Variants of a minibinder against a pRiA4b Orf3-like protein

The target, a plasmid pRiA4b Orf3-like domain-containing protein from Eubacteriales: MAQKIKGKCKYCAKEYTYSYMSRHLAACKERCAAEAGAGAKKSGYYELAIYPRYGREHWLFVEISEKATLEDLDIFLRDIWLECCGHLSAFEIEGISYDSDPETDDFWGEPSENMRHKLSTVLREGMTFRYEYDFGSTTELMITVVNYSKKALKKEKLTLLSRNNPHEYLCSECGKKPAAVICMECLYEFLNEVFLCEDCAKTHACDEEMRLNVCNSPRMGVCGYGGSIKYPDQFVPDAQTT

The starting minibinder, of 72 residues: GYNMEDLFKAFGYENKKFTNLTLEKLKRRARMGQPMTRAQRQAYEKFQAMEAGEGTEEDLQFLLEILRREKQ

In silico complex, binder last:
């Protein structure tokens, strides 16, 4: 039996699973109060649920301005979950590919779209679309447009509303302490997923340079991904500032 | 045979990222099962030979020509 991972709401700090968080965010009184500000100008915002194609062990809820671009979203996804070596990425929305580095010459044939499209021109409430990062060792994400609403204009283009709490991986060798790293040599050479706490890592025989950080991302253990600089693994809601 | 390091050296290490991204684009096309042009298929196969360390001189020169054209 595995319990589904929970995450904290930005506004009330209460914890919910992916499924309940979506319903909670639609009805959170603290969110309603926070968004009831006296701003005169209104703007449209999409609420997005973001998760791996093959699971719900990692998930995000974000709010993003309709005037933001696919490039703005790409940058956020790289910043929080993905960036390791400057790989290519693409959105696929209703059969159209929007690429981070599109080509338009004879070799590549028919051109793909770039990412400089405003979300208001490509998204609709209720749709689900795909995103890929790294076409060699691909991380595939699904993105669902949960809601569209007009509300007081915000300074931020994008706001993280909730994120699953970090998973705890026990050290494969001692079975007791939380792992700090995963050994990529064991994975590549022996097809063995080995998590190591700091103590066991000191005595582990494999090449010390073949270690990647345990991190709160579906890209953990892939390529050279070592975690996010900009987004701490544990999301801290506004209500837990003390 | 020739390998990816030989290709990086021959095309220039300053272009290593460009070379790797070109291969990424070919890998995407192959993974998606979409039709590839003859030139794309040849490039992909020759990159695979280079990744395996089994590239011929002809493979190297073909890839250099494609990369030079794309870099322009």
């Amino acid at each position: 039996m595995a319990q589904k991972i929970k995450g904290k709401c930005k506004y009330c700090a209460k914890e919910y699973t992916y499924s309940y968080m979506s319903r909670h965010l639609a009805a959170c009184k603290e969110r309603c109060a926070a968004e009831a500000g006296a701003g005169a100008k209104k703007s449209g915002y999409y609420e997005l649920a973001i998760y791996p194609r093959y699971g719900r062990e990692h998930w995000l809820f974000v709010e993003i301005s309709e005037k933001a671009t696919l490039e703005d979203l790409d940058i956020f996804l790289r910043d929080i979950w993905l960036e390791c070596c400057g790989h290519l990425s693409a959105f696929e929305i209703e059969g159209i590919s929007y690429d981070s580095d599109p080509e338009t010459d004879d070799f590549w044939g028919e051109p793909s779209e770039n990412m400089r499209h405003k979300l208001s021109t490509v998204l609709r409430e209720g749709m689900t679309f795909r995103y890929e990062y790294d076409f060699g060792s691909t991380t595939e994400l699904m993105i669902t447009v949960v809601n569209y609403s007009k509300k007081a204009l915000k300074k931020e283009k994008l706001t993280l509303l909730s994120r699953n709490n970090p998973h705890e991986y026990l050290c494969s060798e001692c079975g007791k302490k939380p792992a700090a790293v995963i050994c990529m040599e064991c994975l590549y050479e022996f097809l063995n997923e080995v998590f190591l706490c700091e103590d066991c890592a000191k005595t582990h025989a494999c090449d010390e340079e073949m270690r990647l950080n345990v991190c709160n991302s579906p890209r953990m253990g892939v390529c050279g991904y070592g975690g996010s600089i900009k987004y701490p693994d544990q999301f801290v809601p506004d209500a837990q500032t003390t | 045979g020739y390998n990816m390091e030989d290709l990086f050296k021959a095309f220039g290490y300053e272009n290593k990222k460009f070379t790797n991204l070109t291969l990424e684009k070919l890998k995407r096309r192959a993974r998606m099962g979409q039709p590839m042009t003859r030139a794309q298929r040849q490039a992909y196969e020759k990159f695979q030979a280079m990744e395996a360390g089994e590239g011929t001189e002809e493979d190297l020169q073909f890839l250099l020509e494609i990369l030079r054209r794309e870099k322009q």

The site was acidic and largely made of loops. The binder's second helix lay across target His87, Leu88, Phe135 and Trp108, within reach of the carboxylates of Asp99, Asp101 and Glu132, while its third and fourth helices met target Phe107. All structures and changes in binding described here were computed, not measured.

The first design carried p.Glu24Ser. Binder Glu24 had hydrogen-bonded to target His87 and the Leu88 backbone, resting against both residues and Phe135, close to the like-charged Asp134. Upon this mutation, the complex was predicted to form less readily. No reliable pose emerged, but serine was probably too short to span those partners.

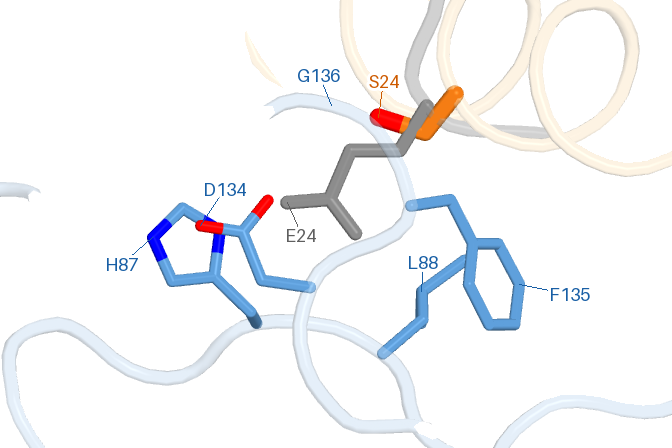
The p.Glu24Ser site, with the old side chain gray, the new one orange, and target residues including His87, Leu88 and Phe135 blue. Dashes in these pictures mark polar contacts in a single prediction; the text follows the consensus of the predictions, so the two can differ.

Next came p.Lys25Ser with p.Ala39Phe. Binder Lys25 had formed a salt bridge with target Asp101 and lain against Leu88 and Trp108, while Ala39 touched target Phe107. When the pair entered the running best, still the starting design, predicted binding declined. The binder could not be placed with confidence; either a lost charge pair or crowding at Phe107 might have been responsible.

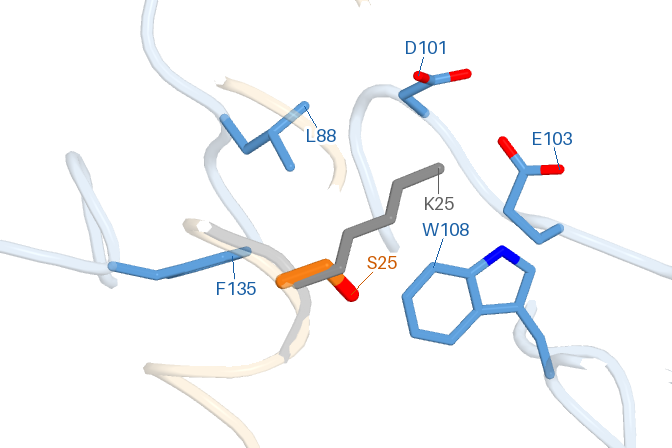
The p.Lys25Ser variant laid onto the earlier pose, near target Leu88, Asp101 and Trp108.

Another design combined p.Glu24Tyr and p.Arg28Leu, replacing the glutamate beside target His87 and an arginine that engaged target Ser97, Asp99 and Phe135. The prediction was weaker binding than for the running best. The pose was uncertain, though giving up two sets of polar contacts was a plausible cost.

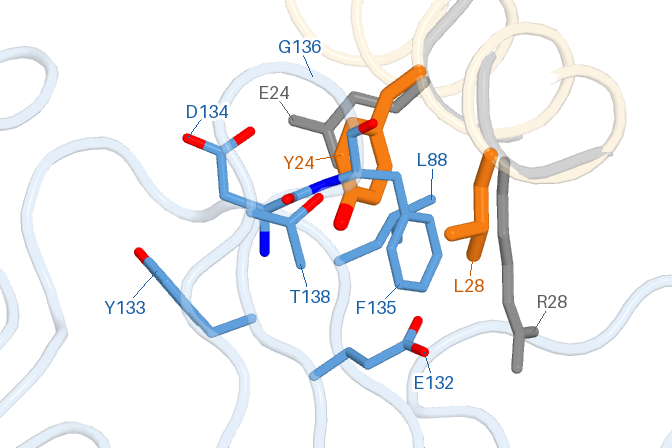
The p.Glu24Tyr and p.Arg28Leu variant laid onto the earlier pose, near target Leu88, Glu132 and Phe135.

The mutations p.Arg31Lys and p.Ala43Val changed an arginine paired with target Glu132 and an alanine that grazed target Phe107. With both, the complex was expected to form about as readily. Binder Lys31 kept the salt bridge and hydrogen-bonded to target Thr138, while Val43 found no lasting partner. Conserving the charge apparently sufficed, and neither mutation was kept.

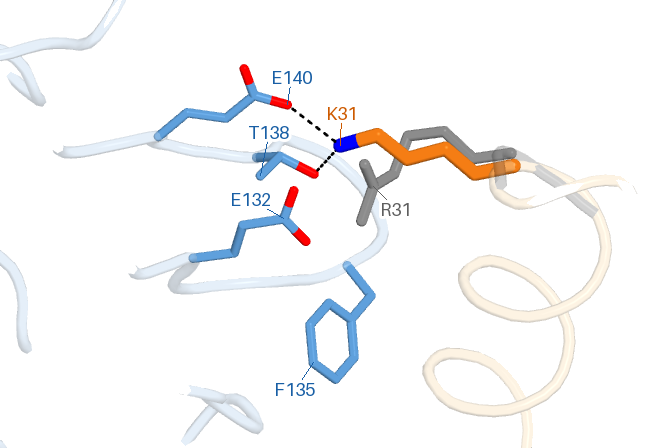
The p.Arg31Lys site with target Glu132 and Thr138.

In p.Lys27Ser with p.Glu70Lys, the old lysine had only brushed target Phe135 and Gly136, and the glutamate had leaned on target Phe107 near Asp105. When these were introduced, modelled binding held steady, and the running best stood. Binder Lys70 paired with target Glu103 and touched Trp108, but the second helix lost packing against Phe107 and Trp108, perhaps cancelling the gain.

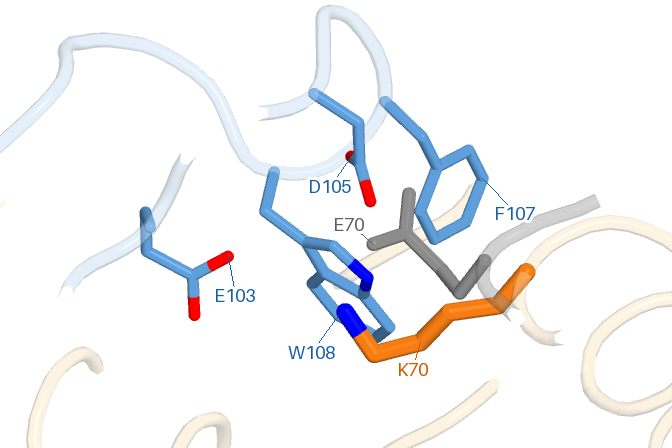
The p.Glu70Lys site with target Glu103, Asp105, Phe107 and Trp108.

The mutation p.Leu21Asn replaced a second-helix leucine that rested on target Leu88. Upon this change, the complex was predicted to form far more readily, and the design became the running best. Binder Asn21 still met Leu88 and added a hydrogen bond to target Asp101, so a small amide seemed to suit this boundary between nonpolar and charged surface. Further hydrogen bonds appeared from binder Lys17 and Glu24 to the target backbone at Gly86 and Phe135, respectively, and from Arg31 to target Thr138, suggesting a better-seated helix.

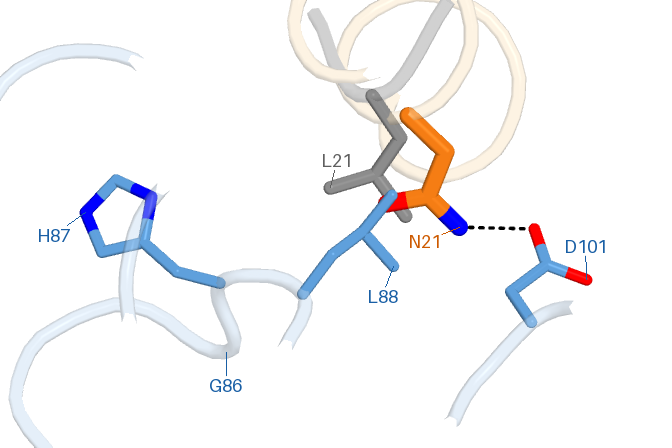
The p.Leu21Asn site with target Gly86, Leu88 and Asp101.

On that background, p.Glu24Tyr and p.Lys27Tyr replaced the glutamate linking target His87, Leu88 and Phe135 and the peripheral lysine. When both went in, computed binding fell sharply. Binder Tyr24 lay against target Phe135 and Gly136 without the glutamate's hydrogen bonds, Tyr27 hardly reached the target, and Asn21 lost its bond to Asp101. Aromatic packing seemed a poor substitute for the polar network.

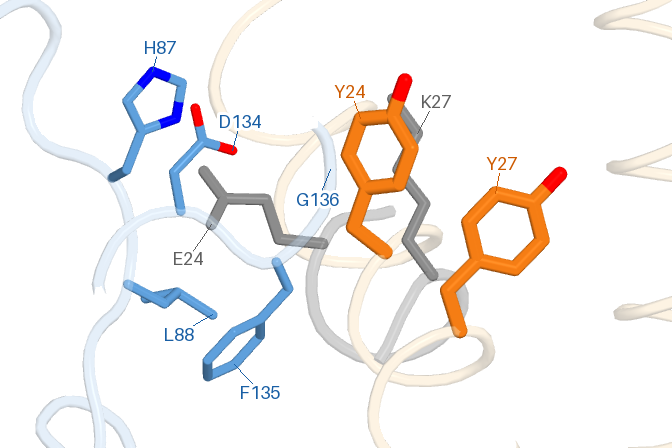
The p.Glu24Tyr and p.Lys27Tyr sites with target His87, Leu88, Phe135 and Gly136.

The pair p.Lys25Met and p.Arg31Tyr altered the binder's salt-bridge partners for target Asp101 and Glu132. Predicted binding was much weaker than for the running best. There was no dependable pose to inspect, but removing two positive charges facing an acidic surface was a likely cause.

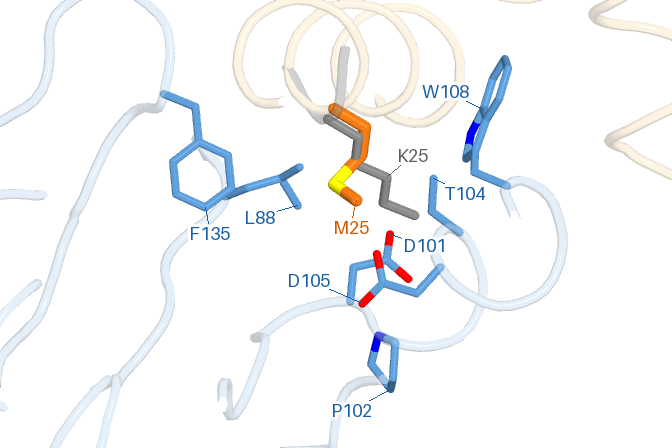
The p.Lys25Met site with target Leu88, Asp101 and Trp108.

Then came p.Lys17Gln and p.Glu70Ile, at a lysine bonded to the backbone of target Gly86 and the glutamate on target Phe107. With these, the complex was expected to form more readily, and both were carried forward. Each new residue kept its predecessor's contact, while binder Arg31 lost its bond to Thr138, so the contacts did not explain the gain. Isoleucine may have suited an aromatic neighbour in acidic surroundings better than glutamate did.

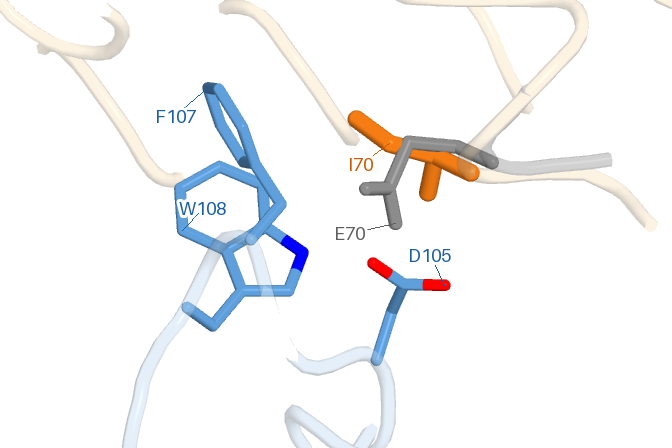
The p.Glu70Ile site with target Asp105, Phe107 and Trp108.

The single mutation p.Glu24Pro replaced the glutamate spanning the target's His87 and Phe135 loops. When it entered the running best, predicted binding declined steeply. No trustworthy pose resulted. Proline could not supply the same hydrogen bonds and may also have distorted the second helix.

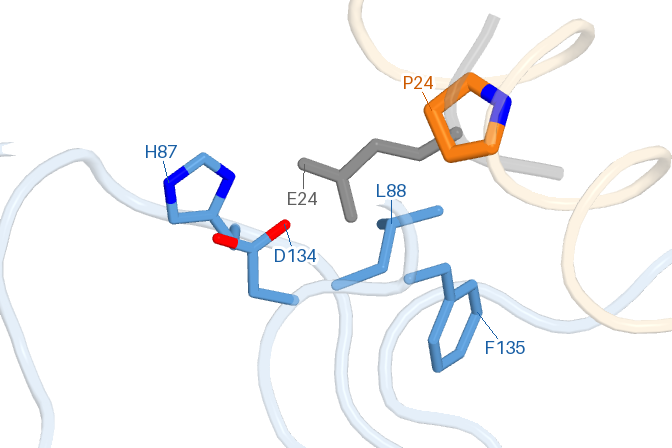
The p.Glu24Pro site with target His87, Leu88, Asp134 and Phe135.

The mutations p.Gln17Ser and p.Arg31His changed the residues contacting target Gly86 and Glu132. Computed binding was essentially unchanged, and neither was retained. Binder Ser17 made no stable contact, while His31 traded the salt bridge for a hydrogen bond to the target's Phe135 backbone and packing against Gly136, possibly offsetting the losses.

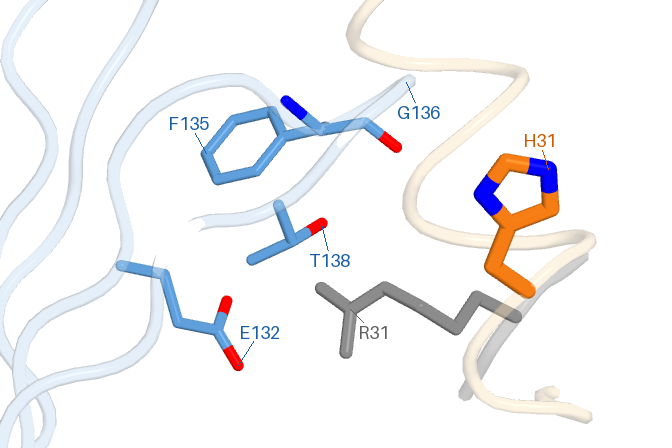
The p.Arg31His site with target Glu132, Phe135 and Gly136.

In the fourth helix, p.Arg69Lys replaced an arginine that only skimmed target Asp105. Upon this mutation, the complex was predicted to form about as readily, and arginine stayed. The lysine's contact was equally marginal, as might be expected of a conservative exchange at the rim.

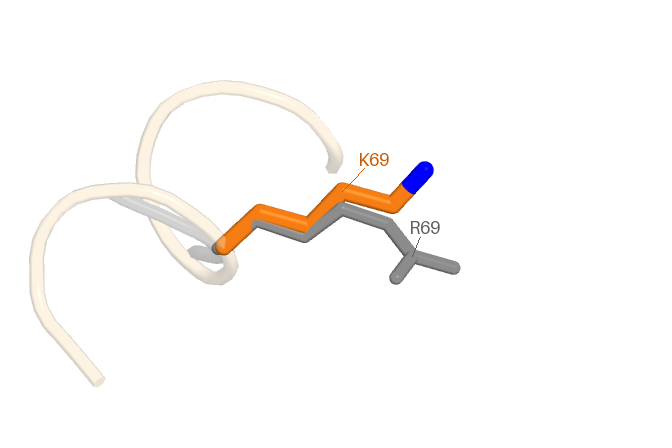
The p.Arg69Lys site, with no target residue close enough to draw.

Another design joined p.Glu24Phe to p.Lys27Val, at the glutamate bonded to target His87 and the lysine grazing target Phe135. When they were introduced, modelled binding dropped markedly. Like tyrosine, binder Phe24 rested on Phe135 and Gly136 but gave up His87 and Leu88, while Val27 remained peripheral. The missing hydrogen bonds again seemed the likeliest reason.

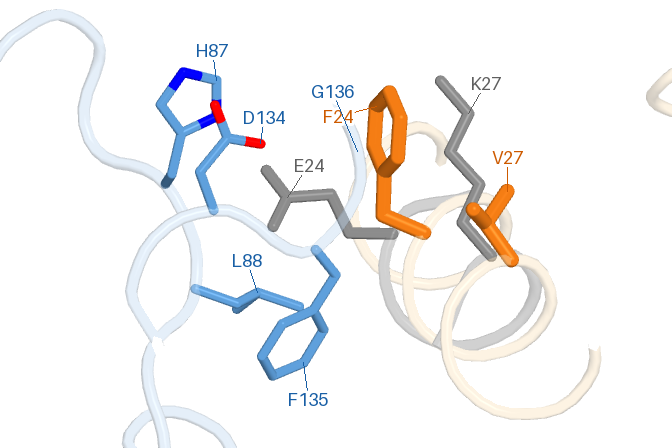
The p.Glu24Phe and p.Lys27Val sites with target His87, Leu88, Phe135 and Gly136.

The pair p.Asn21Ile and p.Ala43Ile replaced the asparagine contacting target Leu88 and Asp101 and the alanine near target Phe107. The prediction was far weaker binding than for the running best. Binder Ile21 kept only the Leu88 contact, and Ile43 reached Phe107 while binder Ile66 lost it. Both the absent hydrogen bond and this repacking could have contributed.

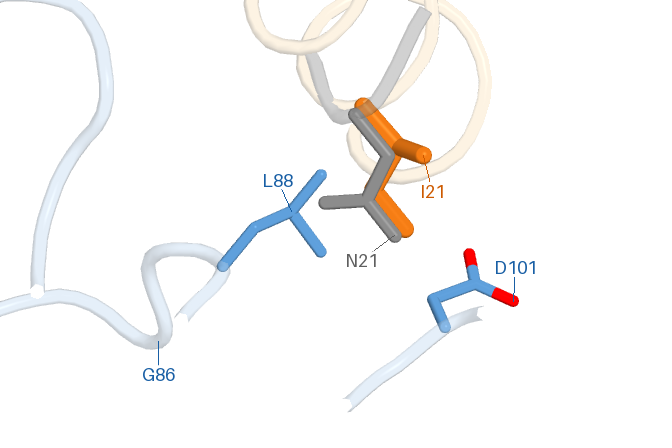
The p.Asn21Ile site with target Gly86, Leu88 and Asp101.

With p.Asn21Asp and p.Lys25Ser, both binder residues bonded to target Asp101 changed together. The complex was predicted to form far less readily. Binder Asp21 still touched target Leu88 but put a negative charge beside Asp101, and Ser25 retained only its contact with target Trp108. Repulsion had probably replaced attraction there.

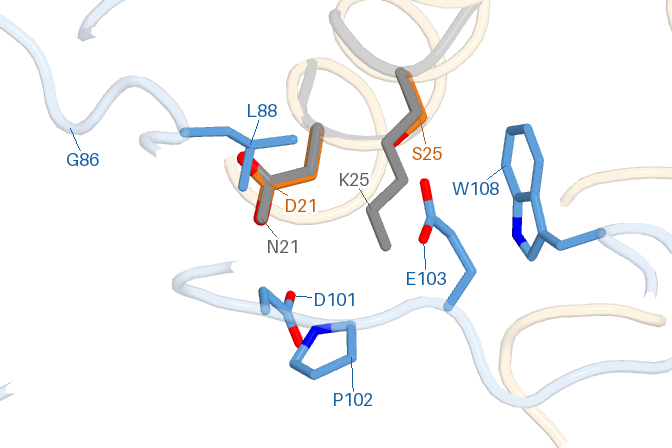
The p.Asn21Asp and p.Lys25Ser sites with target Leu88, Asp101 and Trp108.

The mutations p.Lys9Glu and p.Met32Lys, in the first and second helices, changed residues with no persistent target contact. When they entered the running best, predicted binding improved, and both were kept. Binder Glu9 remained unengaged, but Lys32 formed salt bridges with target Glu92 and Glu132, and Arg31 regained its bond to target Thr138. The new charge pairs were a plausible explanation, though neither mutation was tested alone.

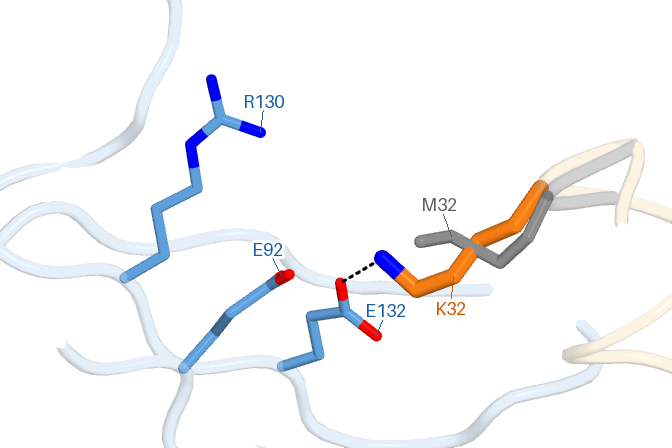
The p.Met32Lys site with target Glu92, Arg130 and Glu132.

The pair p.Asn21Ser and p.Arg31Thr shortened the asparagine bonded to target Asp101 and the arginine engaging target Glu132 and Thr138. Computed binding weakened relative to the running best. Binder Ser21 touched Leu88 without bonding to Asp101, and Thr31 merely grazed target Phe135. Binder Arg28 and Lys32 also lost salt bridges to Glu132 and Glu92, respectively. The shorter side chains presumably lacked the reach to sustain this network.

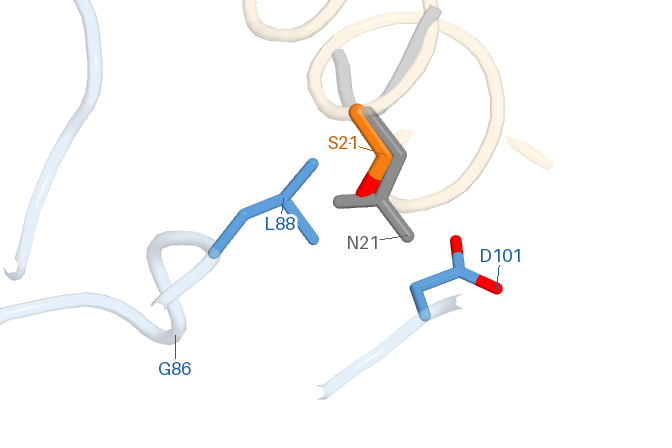
The p.Asn21Ser site with target Gly86, Leu88 and Asp101.

The best design overall carried p.Lys9Glu, p.Lys17Gln, p.Leu21Asn, p.Met32Lys and p.Glu70Ile. It was predicted to bind far better than the start, with a confidently modelled interface.

Its sequence: GYNMEDLFEAFGYENKQFTNNTLEKLKRRARKGQPMTRAQRQAYEKFQAMEAGEGTEEDLQFLLEILRRIKQ

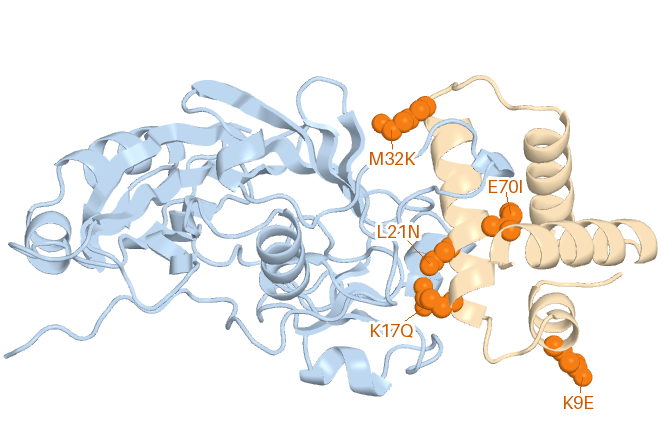
The whole final complex, with the target pale blue, the binder pale orange and side chains differing from the start as orange spheres.

For this target, the predictions favored an interface carried by polar side chains on the binder's second helix. The clearest cases were asparagine at 21, touching target Leu88 while bonding to Asp101, and glutamate at 24, linking His87 with the backbones of Leu88 and Phe135. Basic residues at 25, 28, 31 and 32 matched the target's carboxylates, although that evidence came from paired mutations and position 31 also accommodated histidine. Binder Ala39, Gln40, Ile66 and Ile70 completed the interface around target Phe107. The predictions disfavored serine, proline or aromatic rings at 24, designs with aliphatic, acidic or shorter residues in place of Asn21, and combinations that stripped the positive charge from 25 or 28.